# Mutations in a minibinder designed against Csm2

Target, the CRISPR system Cms protein Csm2 from Bacteroidota (possibly a single domain): MEDLDKIHPEQLIKAAEDKGKALSKNLKTNQVRNFFSAVLSIKNKVELMGNDFKFNEIETELILLKPKLAYAAGRQTSVRPFKEFVDEALEALIKAKDKKKALENFFSLVESFVAYHKYHGGN

Starting binder, 90 residues: SLSKKDLENIIKFAESLKEAVKKNPNMSDNGAEEFLISAVKKDGKDYTPELAVPMVEVVFDLQDIDPGDAEARIKALDEYLAKYKAELAQ

Backbone model:
Amino acid sequence: MEDLDKIHPEQLIKAAEDKGKALSKNLKTNQVRNFFSAVLSIKNKVELMGNDFKFNEIETELILLKPKLAYAAGRQTSVRPFKEFVDEALEALIKAKDKKKALENFFSLVESFVAYHKYHGGN
Amino acid sequence: SLSKKDLENIIKFAESLKEAVKKNPNMSDNGAEEFLISAVKKDGKDYTPELAVPMVEVVFDLQDIDPGDAEARIKALDEYLAKYKAELAQ
Repeated sequence: MEDLDKIHPEQLIKAAEDKGKALSKNLKTNQVRNFFSAVLSIKNKVELMGNDFKFNEIETELILLKPKLAYAAGRQTSVRPFKEFVDEALEALIKAKDKKKALENFFSLVESFVAYHKYHGGN
Repeated sequence: SLSKKDLENIIKFAESLKEAVKKNPNMSDNGAEEFLISAVKKDGKDYTPELAVPMVEVVFDLQDIDPGDAEARIKALDEYLAKYKAELAQ
């Protein structure tokens, strides 16, 4: 996944759909509930900032997403493909020049993943 | 495995978290998360990437314990401290 701030919407949704379908049987979203809660918390903080967006206000929470998934994957190996998917996106986010746009695309990626995971019968 | 510096840092973190639980025996799950965030903001430049997983682990273990059961939370922290102090002594 290249530059997360520049990714075309169709590529973003396709990646989320493909991964959501691929993990629908083996990943239960409760296994990573703390991750989803953290993403929602970050999203809410970004929305509250509005025009006063400051990346440093949520940078620590964003960085902590990786060890949260590492811990979850250590407890249950079924989480590992999801961890790899998200880590690639987080690395692309960190490298992005437009942090706010990259964050918005990251939220869309995660939300679309959840939607397609459930669409394909995932719990 | 964790370095000596990493072990000292996780012990310091867990001891500080234990004191925070004693001061606020009804610390919420969000309160435990904010404690983690604050510690990383304050001291994160001194942390290795390997330290982050044990820090997340102890916070997640507290979040699996009822916030109203501070005694169980302190017991879990004491077990965590004993583990890392024993490893440091090797």

The site on Csm2 is helical, with nonpolar surface at Leu64, Pro67 and Tyr71 among polar and charged side chains. Binder helix 2 lies against target Thr60, Glu61 and Leu64 and forms salt bridges with Lys45 and Lys68. Binder helix 3 covers target Asn34, Pro67, Lys68 and Tyr71.

All structures and binding effects described here are computed predictions, not experimental findings. Every mutation is in the binder, and each candidate is built on and compared with the incumbent, the best design up to that point.

## Asp43Asn/Glu87Leu

Once Asp43Asn/Glu87Leu is introduced, the predicted interaction is strengthened, and this candidate becomes the incumbent. Neither position, in helices 2 and 4 respectively, holds a steady target contact before or after, although binder Val56 now reaches target Tyr71. Removing two negative charges may act indirectly, but the contacts do not explain how.

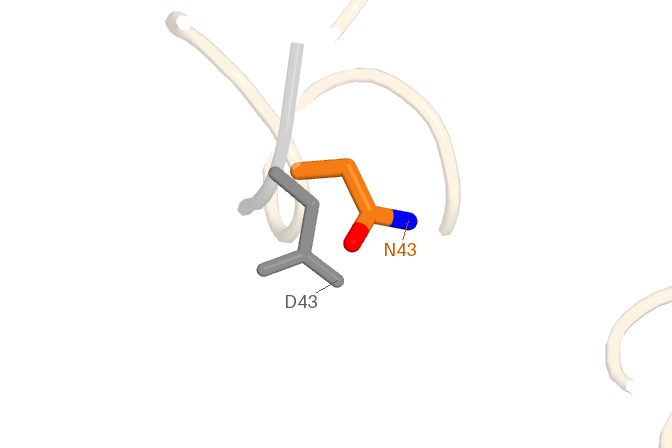
Asp43Asn, with no target residue near enough to draw; close-ups show old side chains in gray, new ones in orange and target residues in blue. Each close-up shows one of several predicted models, with close polar atoms joined by dashes; the text goes by what most predictions agree on, which may be fewer bonds.

## Val53Tyr

Val53Tyr is likely detrimental to binding, and the incumbent stays. In helix 3, valine rests on target Pro67 and Tyr71, whereas tyrosine trades Pro67 for Ala70. The ring may be too large for the space beside the proline, and a new hydrogen bond from binder Asp61 to target Tyr71 does not compensate.

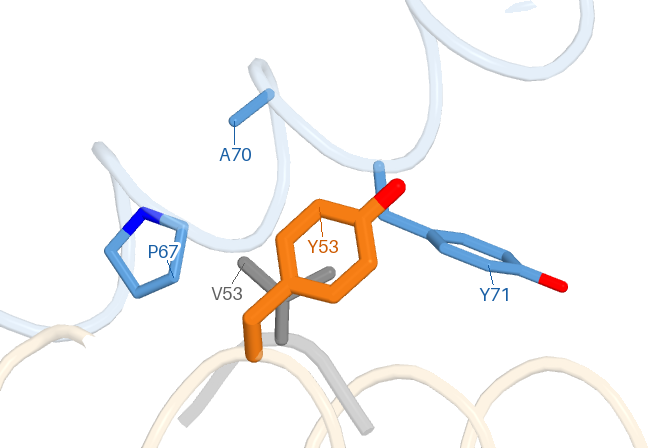
Val53Tyr with target Pro67, Ala70 and Tyr71.

## Glu33Ala/Ile37Met/Val53Ile/Phe60Gln

The binder bearing Glu33Ala/Ile37Met/Val53Ile/Phe60Gln is predicted to engage Csm2 far less tightly than the incumbent and is dropped. No reliable binding arrangement emerges. Alanine cannot keep the salt bridge from binder Glu33 to target Lys68, and the other mutations alter packing against target Thr60, Pro67 and Tyr71, so no single cause can be assigned.

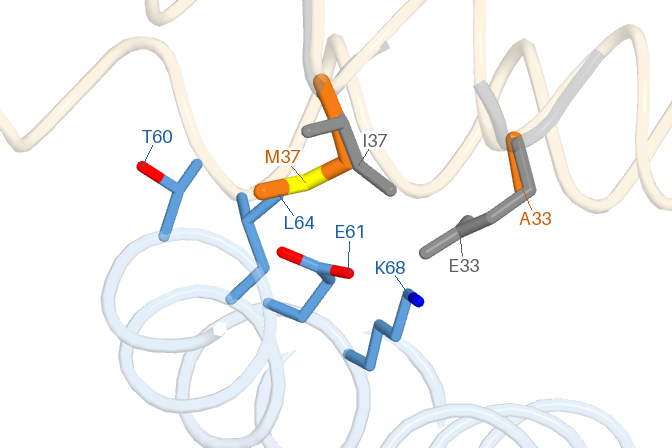
Ile37Met and Glu33Ala, overlaid on the earlier design's pose, with target Thr60, Glu61, Leu64 and Lys68.

## Glu57Leu/Phe60Ser

The Glu57Leu/Phe60Ser candidate greatly underperforms the incumbent in the predictions, and its placement on the target is uncertain. Both original helix 3 residues lie against target Tyr71, and binder Phe60 also meets target Asn34 and Lys68. Serine offers little surface in place of that ring, though either mutation could be responsible.

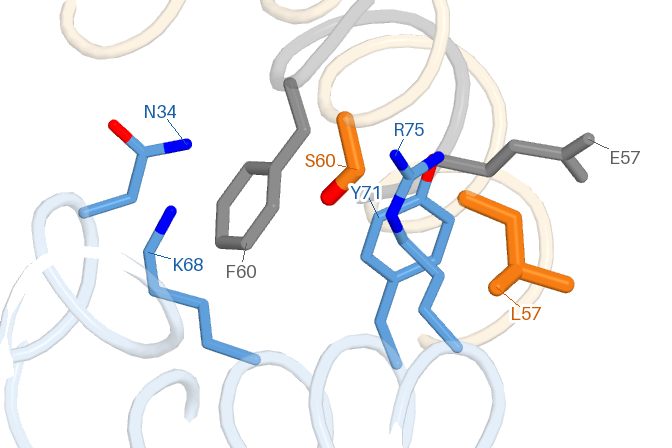
Phe60Ser and Glu57Leu with target Asn34, Lys68, Tyr71 and Arg75.

## Ile37Gln/Val56Phe

With Ile37Gln/Val56Phe, the modelled interaction is severely undermined, leaving no well-defined complex. In the incumbent, binder Ile37 covers target Thr60 and Glu61, while binder Val56 nestles among target Pro67, Lys68 and Tyr71. Added polarity at the first position, crowding at the second, or both may be to blame.

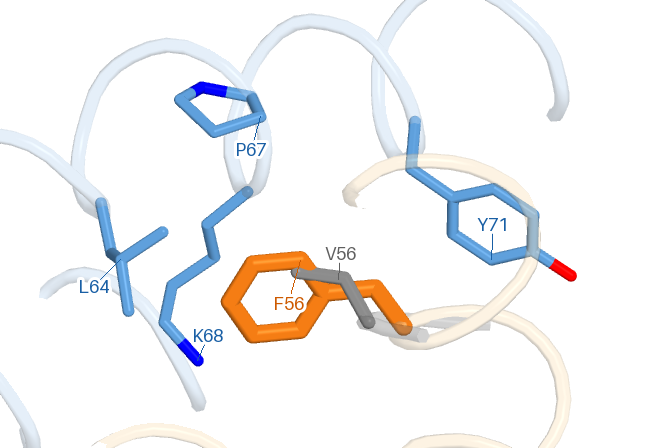
Val56Phe with target Leu64, Pro67, Lys68 and Tyr71.

## Ile37Phe/Ala52Gln/Phe60Asn/Asp64Ala

Ile37Phe/Ala52Gln/Phe60Asn/Asp64Ala is likely very detrimental relative to the incumbent. The model cannot place this binder with confidence. Alanine removes the carboxylate through which binder Asp64 pairs with target Arg33 and Arg75. Polar groups also replace nonpolar ones facing target Pro67 and Tyr71, and position 37 grows bulkier beside target Thr60. These effects cannot be separated.

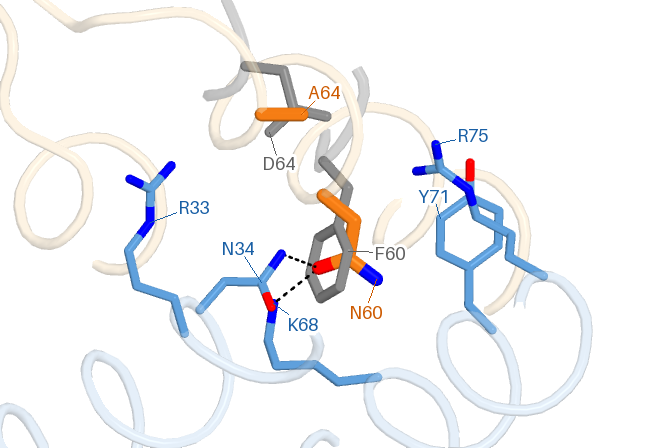
Phe60Asn and Asp64Ala with target Arg33, Asn34, Lys68, Tyr71 and Arg75.

## Pro49Glu

The binder bearing Pro49Glu is expected to engage the target more tightly and becomes the incumbent. The proline in helix 3 has no steady target contact. Glutamate lies along target Lys66 and Pro67 and forms a salt bridge with Lys83. Its length and negative charge appear to suit this lysine-flanked edge, extending the interface.

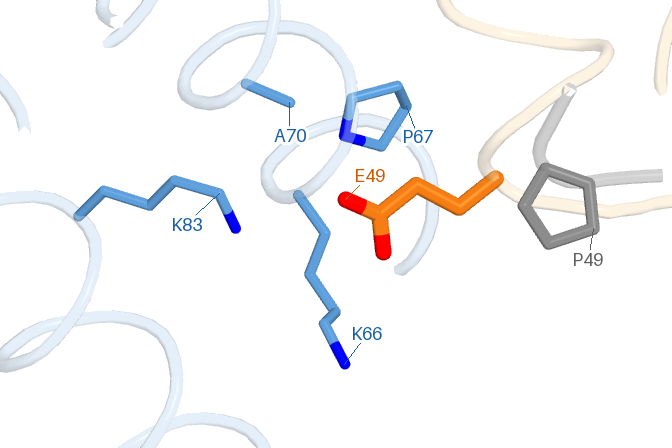
Pro49Glu with target Lys66, Pro67, Ala70 and Lys83.

## Glu57Leu

Glu57Leu alone falls far behind the incumbent in the predictions and is not retained. Leucine still touches target Tyr71, as glutamate does, but binder Val53 and Val56 lose that ring, and binder Gln63 loses its hydrogen bond to target Asn34. A branched hydrophobic group here may shift how helix 3 sits against the tyrosine.

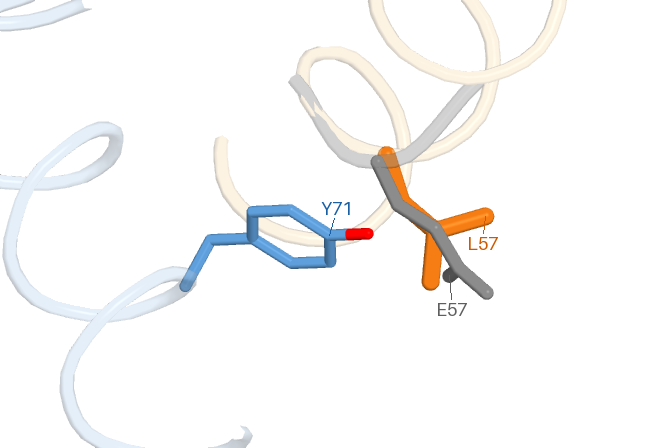
Glu57Leu with target Tyr71.

## Leu36Tyr/Glu49Asp/Ala52Glu/Val56Trp

Once Leu36Tyr/Glu49Asp/Ala52Glu/Val56Trp is introduced, the predicted interaction is greatly weakened, with no dependable docking position. Large rings replace the aliphatic binder residues on target Leu64 and beside Lys68, a charge arrives next to target Pro67, and the acid reaching target Lys83 is shortened. Crowding is plausible, but no mutation is isolated.

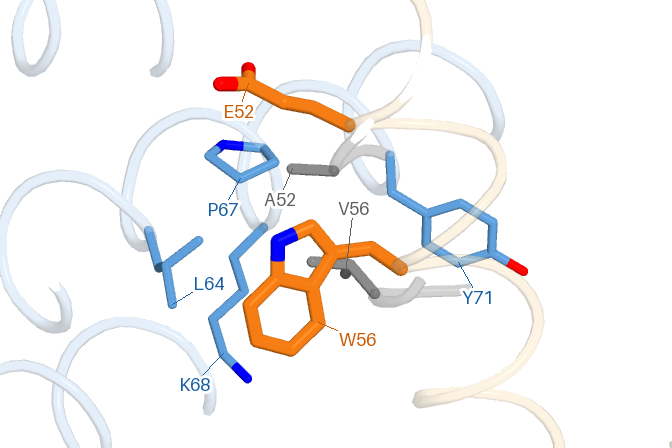
Val56Trp and Ala52Glu with target Leu64, Pro67, Lys68 and Tyr71.

## Glu34Val/Tyr47Phe/Phe60Trp/Asp64His

Glu34Val/Tyr47Phe/Phe60Trp/Asp64His is likely to harm binding substantially, so the incumbent stands. Valine forfeits the salt bridge to target Lys45, and histidine replaces the one to target Arg33 with a hydrogen bond and packing. Tryptophan keeps target Asn34 and Tyr71 but loses Lys68, while loop residue 47 moves from target Ile63 to Leu64.

Binder Lys41 also leaves target Thr60, and binder Glu49 leaves target Lys66 and Pro67. Lost charge pairing and looser packing may both contribute.

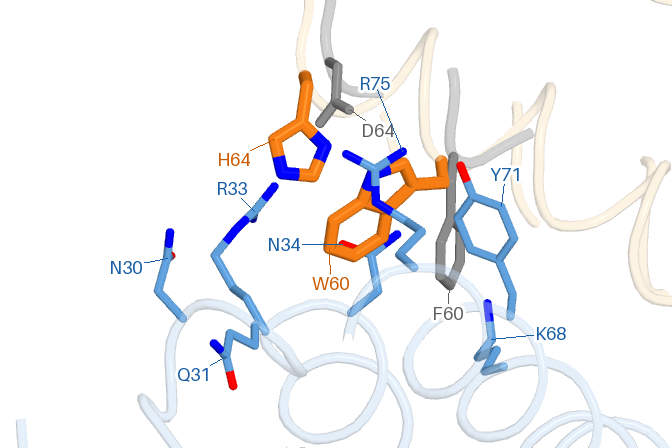
Phe60Trp and Asp64His with target Arg33, Asn34, Lys68, Tyr71 and Arg75.

## Glu57Ile

The binder bearing Glu57Ile is modelled to bind much less tightly than the incumbent and is set aside. Like leucine, isoleucine keeps its own contact with target Tyr71 while binder Val53 and Val56 lose theirs. The salt bridge from binder Asp64 to target Arg33 also disappears. The repetition suggests that flexible, polar glutamate lets its neighbours pack in a way that branched hydrophobic residues do not.

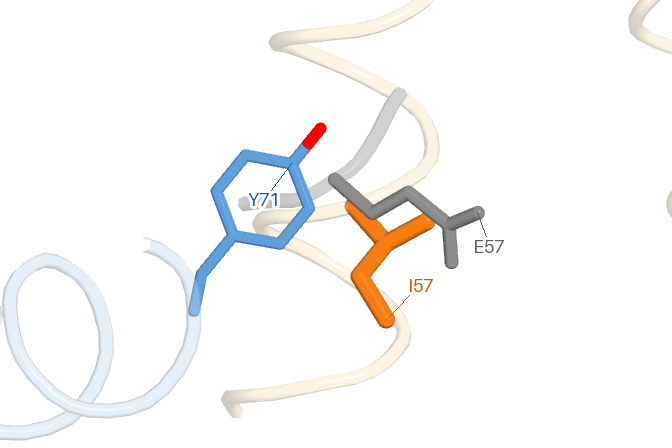
Glu57Ile with target Tyr71.

## Lys41Tyr/Tyr47Asn/Glu49Asp/Val53Met

The Lys41Tyr/Tyr47Asn/Glu49Asp/Val53Met candidate is predicted to perform far below the incumbent. Tyrosine at 41 only grazes target Thr60, which binder Ile37 also releases, and asparagine gives up target Ile63. Aspartate loses target Lys66, Pro67 and Lys83, perhaps for lack of reach.

Methionine retains target Pro67 and Tyr71 and adds Ala70, while binder Asp61 and Asp64 gain polar links to target Tyr71 and Arg75, respectively. These gains apparently fail to offset the losses.

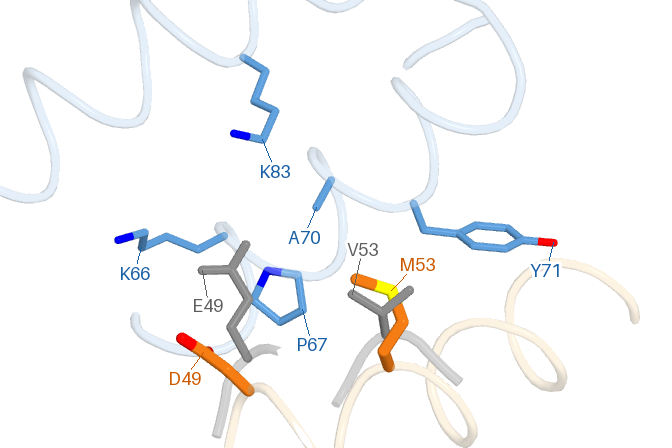
Val53Met and Glu49Asp with target Lys66, Pro67, Ala70, Tyr71 and Lys83.

## Glu33Asp/Leu36Ile/Lys41Ser/Val56Ile

With Glu33Asp/Leu36Ile/Lys41Ser/Val56Ile, the computed interaction deteriorates sharply and no convincing complex forms. The mutations shorten the side chains facing target Lys68 and Thr60, move the branch point against target Leu64, and add a carbon beside target Pro67. Most are chemically conservative, which suggests that reach and shape matter here, although their individual effects are unknown.

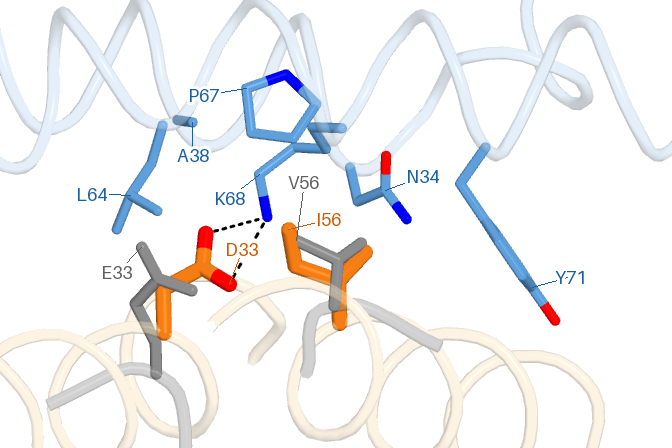
Val56Ile and Glu33Asp with target Asn34, Leu64, Pro67, Lys68 and Tyr71.

## Val56Asp

Val56Asp is likely highly detrimental, and the incumbent is kept. Valine contacts target Pro67, Lys68 and Tyr71, but with aspartate the model finds no settled binding position. Since the two residues are similar in size, the probable cause is the cost of burying a charge, even with a target lysine nearby.

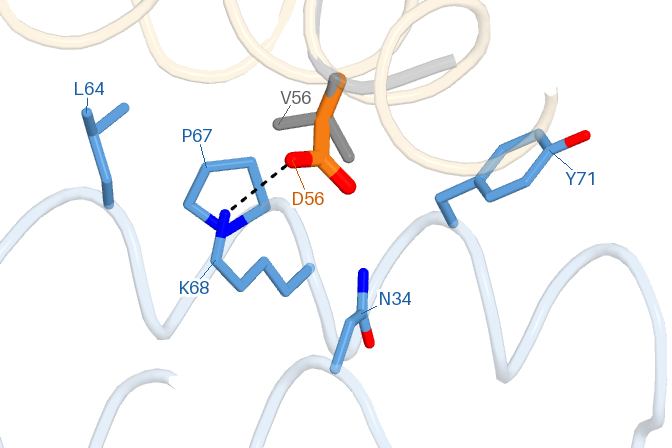
Val56Asp with target Leu64, Pro67, Lys68 and Tyr71.

## Asn24Asp/Ala52Met/Phe60Ile/Tyr80Phe

The binder bearing Asn24Asp/Ala52Met/Phe60Ile/Tyr80Phe is predicted to engage Csm2 more tightly and becomes the incumbent. Methionine keeps alanine's contact with target Pro67 and extends to Ile63, which binder Tyr47 vacates. Isoleucine holds target Asn34 and Tyr71 without reaching Lys68, and binder Gln63 loses its hydrogen bond to target Asn34.

Loop position 24 and helix 4 position 80 have no steady target contact before or after. The added hydrophobic reach at 52 is a plausible benefit, but credit belongs to the whole set.

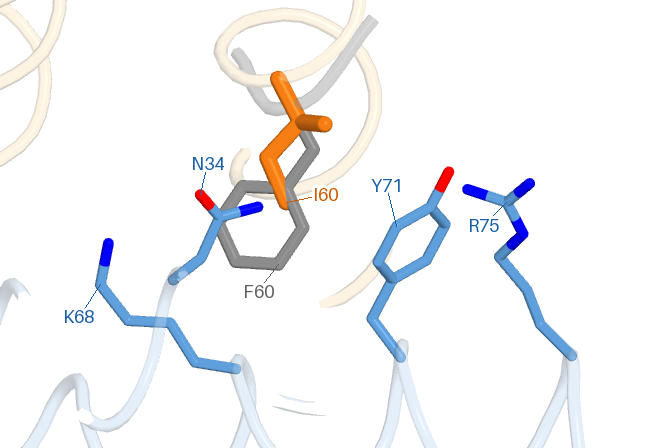
Phe60Ile with target Asn34, Lys68, Tyr71 and Arg75.

## Glu49Trp/Val53Trp/Val56Glu/Glu57Gln

The Glu49Trp/Val53Trp/Val56Glu/Glu57Gln candidate trails the incumbent by a wide predicted margin, and its binding geometry is unresolved. Tryptophan at 49 cannot form the salt bridge to target Lys83, though it removes an acid from the vicinity of target Asp87. The other mutations add bulk or redistribute charge around target Pro67 and Tyr71, and any could contribute.

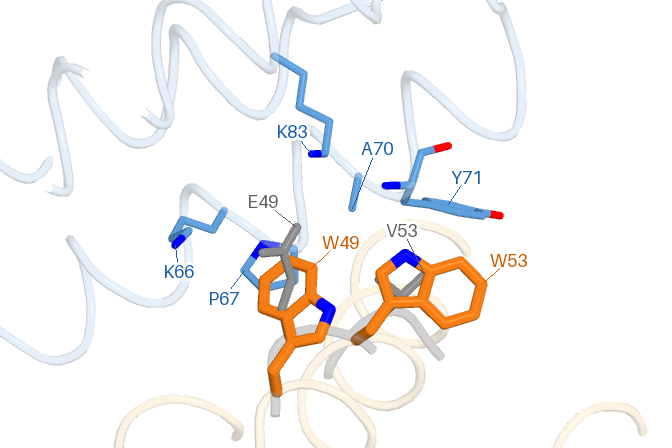
Glu49Trp and Val53Trp with target Lys66, Pro67, Ala70, Tyr71 and Lys83.

## Val56Lys

Once Val56Lys is made, the predicted interaction is severely undermined, so valine stays. The binder again lacks a credible position on the target. Lysine brings a long, positive side chain to the space among target Pro67, Lys68 and Tyr71. Together with the aspartate result, this suggests that the position rejects charge of either sign.

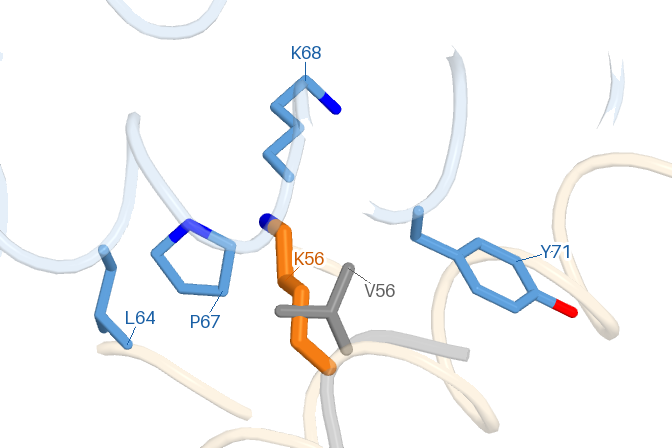
Val56Lys with target Leu64, Pro67, Lys68 and Tyr71.

## Val53Phe

Val53Phe is likely strongly detrimental and is not adopted. Like tyrosine, phenylalanine keeps target Tyr71 but exchanges Pro67 for Ala70. Binder Glu49 loses target Lys66, Pro67 and Lys83, and binder Glu34 approaches the like-charged target Glu61. Binder Ile60 gains target Lys68, and binder Asp61 hydrogen-bonds to target Tyr71, without making up the difference. Ring bulk, rather than tyrosine's hydroxyl, seems to be the shared problem.

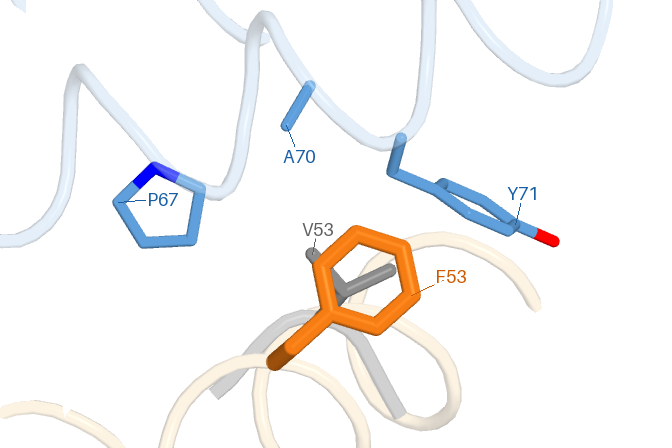
Val53Phe with target Pro67, Ala70 and Tyr71.

## Final design and what Csm2 favors

The best design overall carries Asn24Asp/Asp43Asn/Pro49Glu/Ala52Met/Phe60Ile/Tyr80Phe/Glu87Leu. It is predicted to bind far better than the starting design, with a confidently modelled interface.

Final binder: SLSKKDLENIIKFAESLKEAVKKDPNMSDNGAEEFLISAVKKNGKDYTEELMVPMVEVVIDLQDIDPGDAEARIKALDEFLAKYKALLAQ

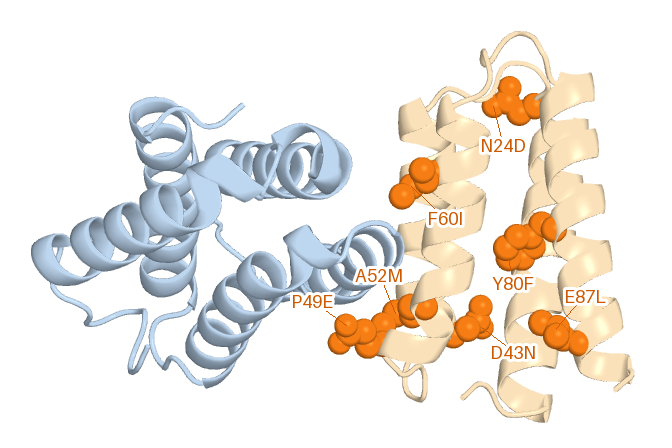
The final complex, with the target in pale blue, the binder in pale orange and side chains that differ from the start as orange spheres.

The predictions favor compact nonpolar packing from helix 3 around target Pro67 and Tyr71, with valine at binder positions 53 and 56. Methionine at 52 covers target Ile63 and Pro67, and either isoleucine or phenylalanine at 60 can meet target Asn34 and Tyr71. In helix 2, Leu36 rests on target Leu64, while Ile37, Val40 and Lys41 gather on target Thr60.

Around this packing, the favored designs pair glutamates with lysines: binder Glu33 with target Lys68, Glu34 with Lys45, and Glu49 with Lys83. Of these, only Glu49 is tested alone, and it helps despite lying near target Asp87 in the final model. Binder Glu57 is also preferred beside target Tyr71.

The clearest features to avoid are aromatic rings at binder position 53, charge at 56, and leucine or isoleucine at 57. Bulk at 56, polar residues at 60 and shorter acids at 33 or 49 also fare poorly in the predictions, though only in combination with other mutations.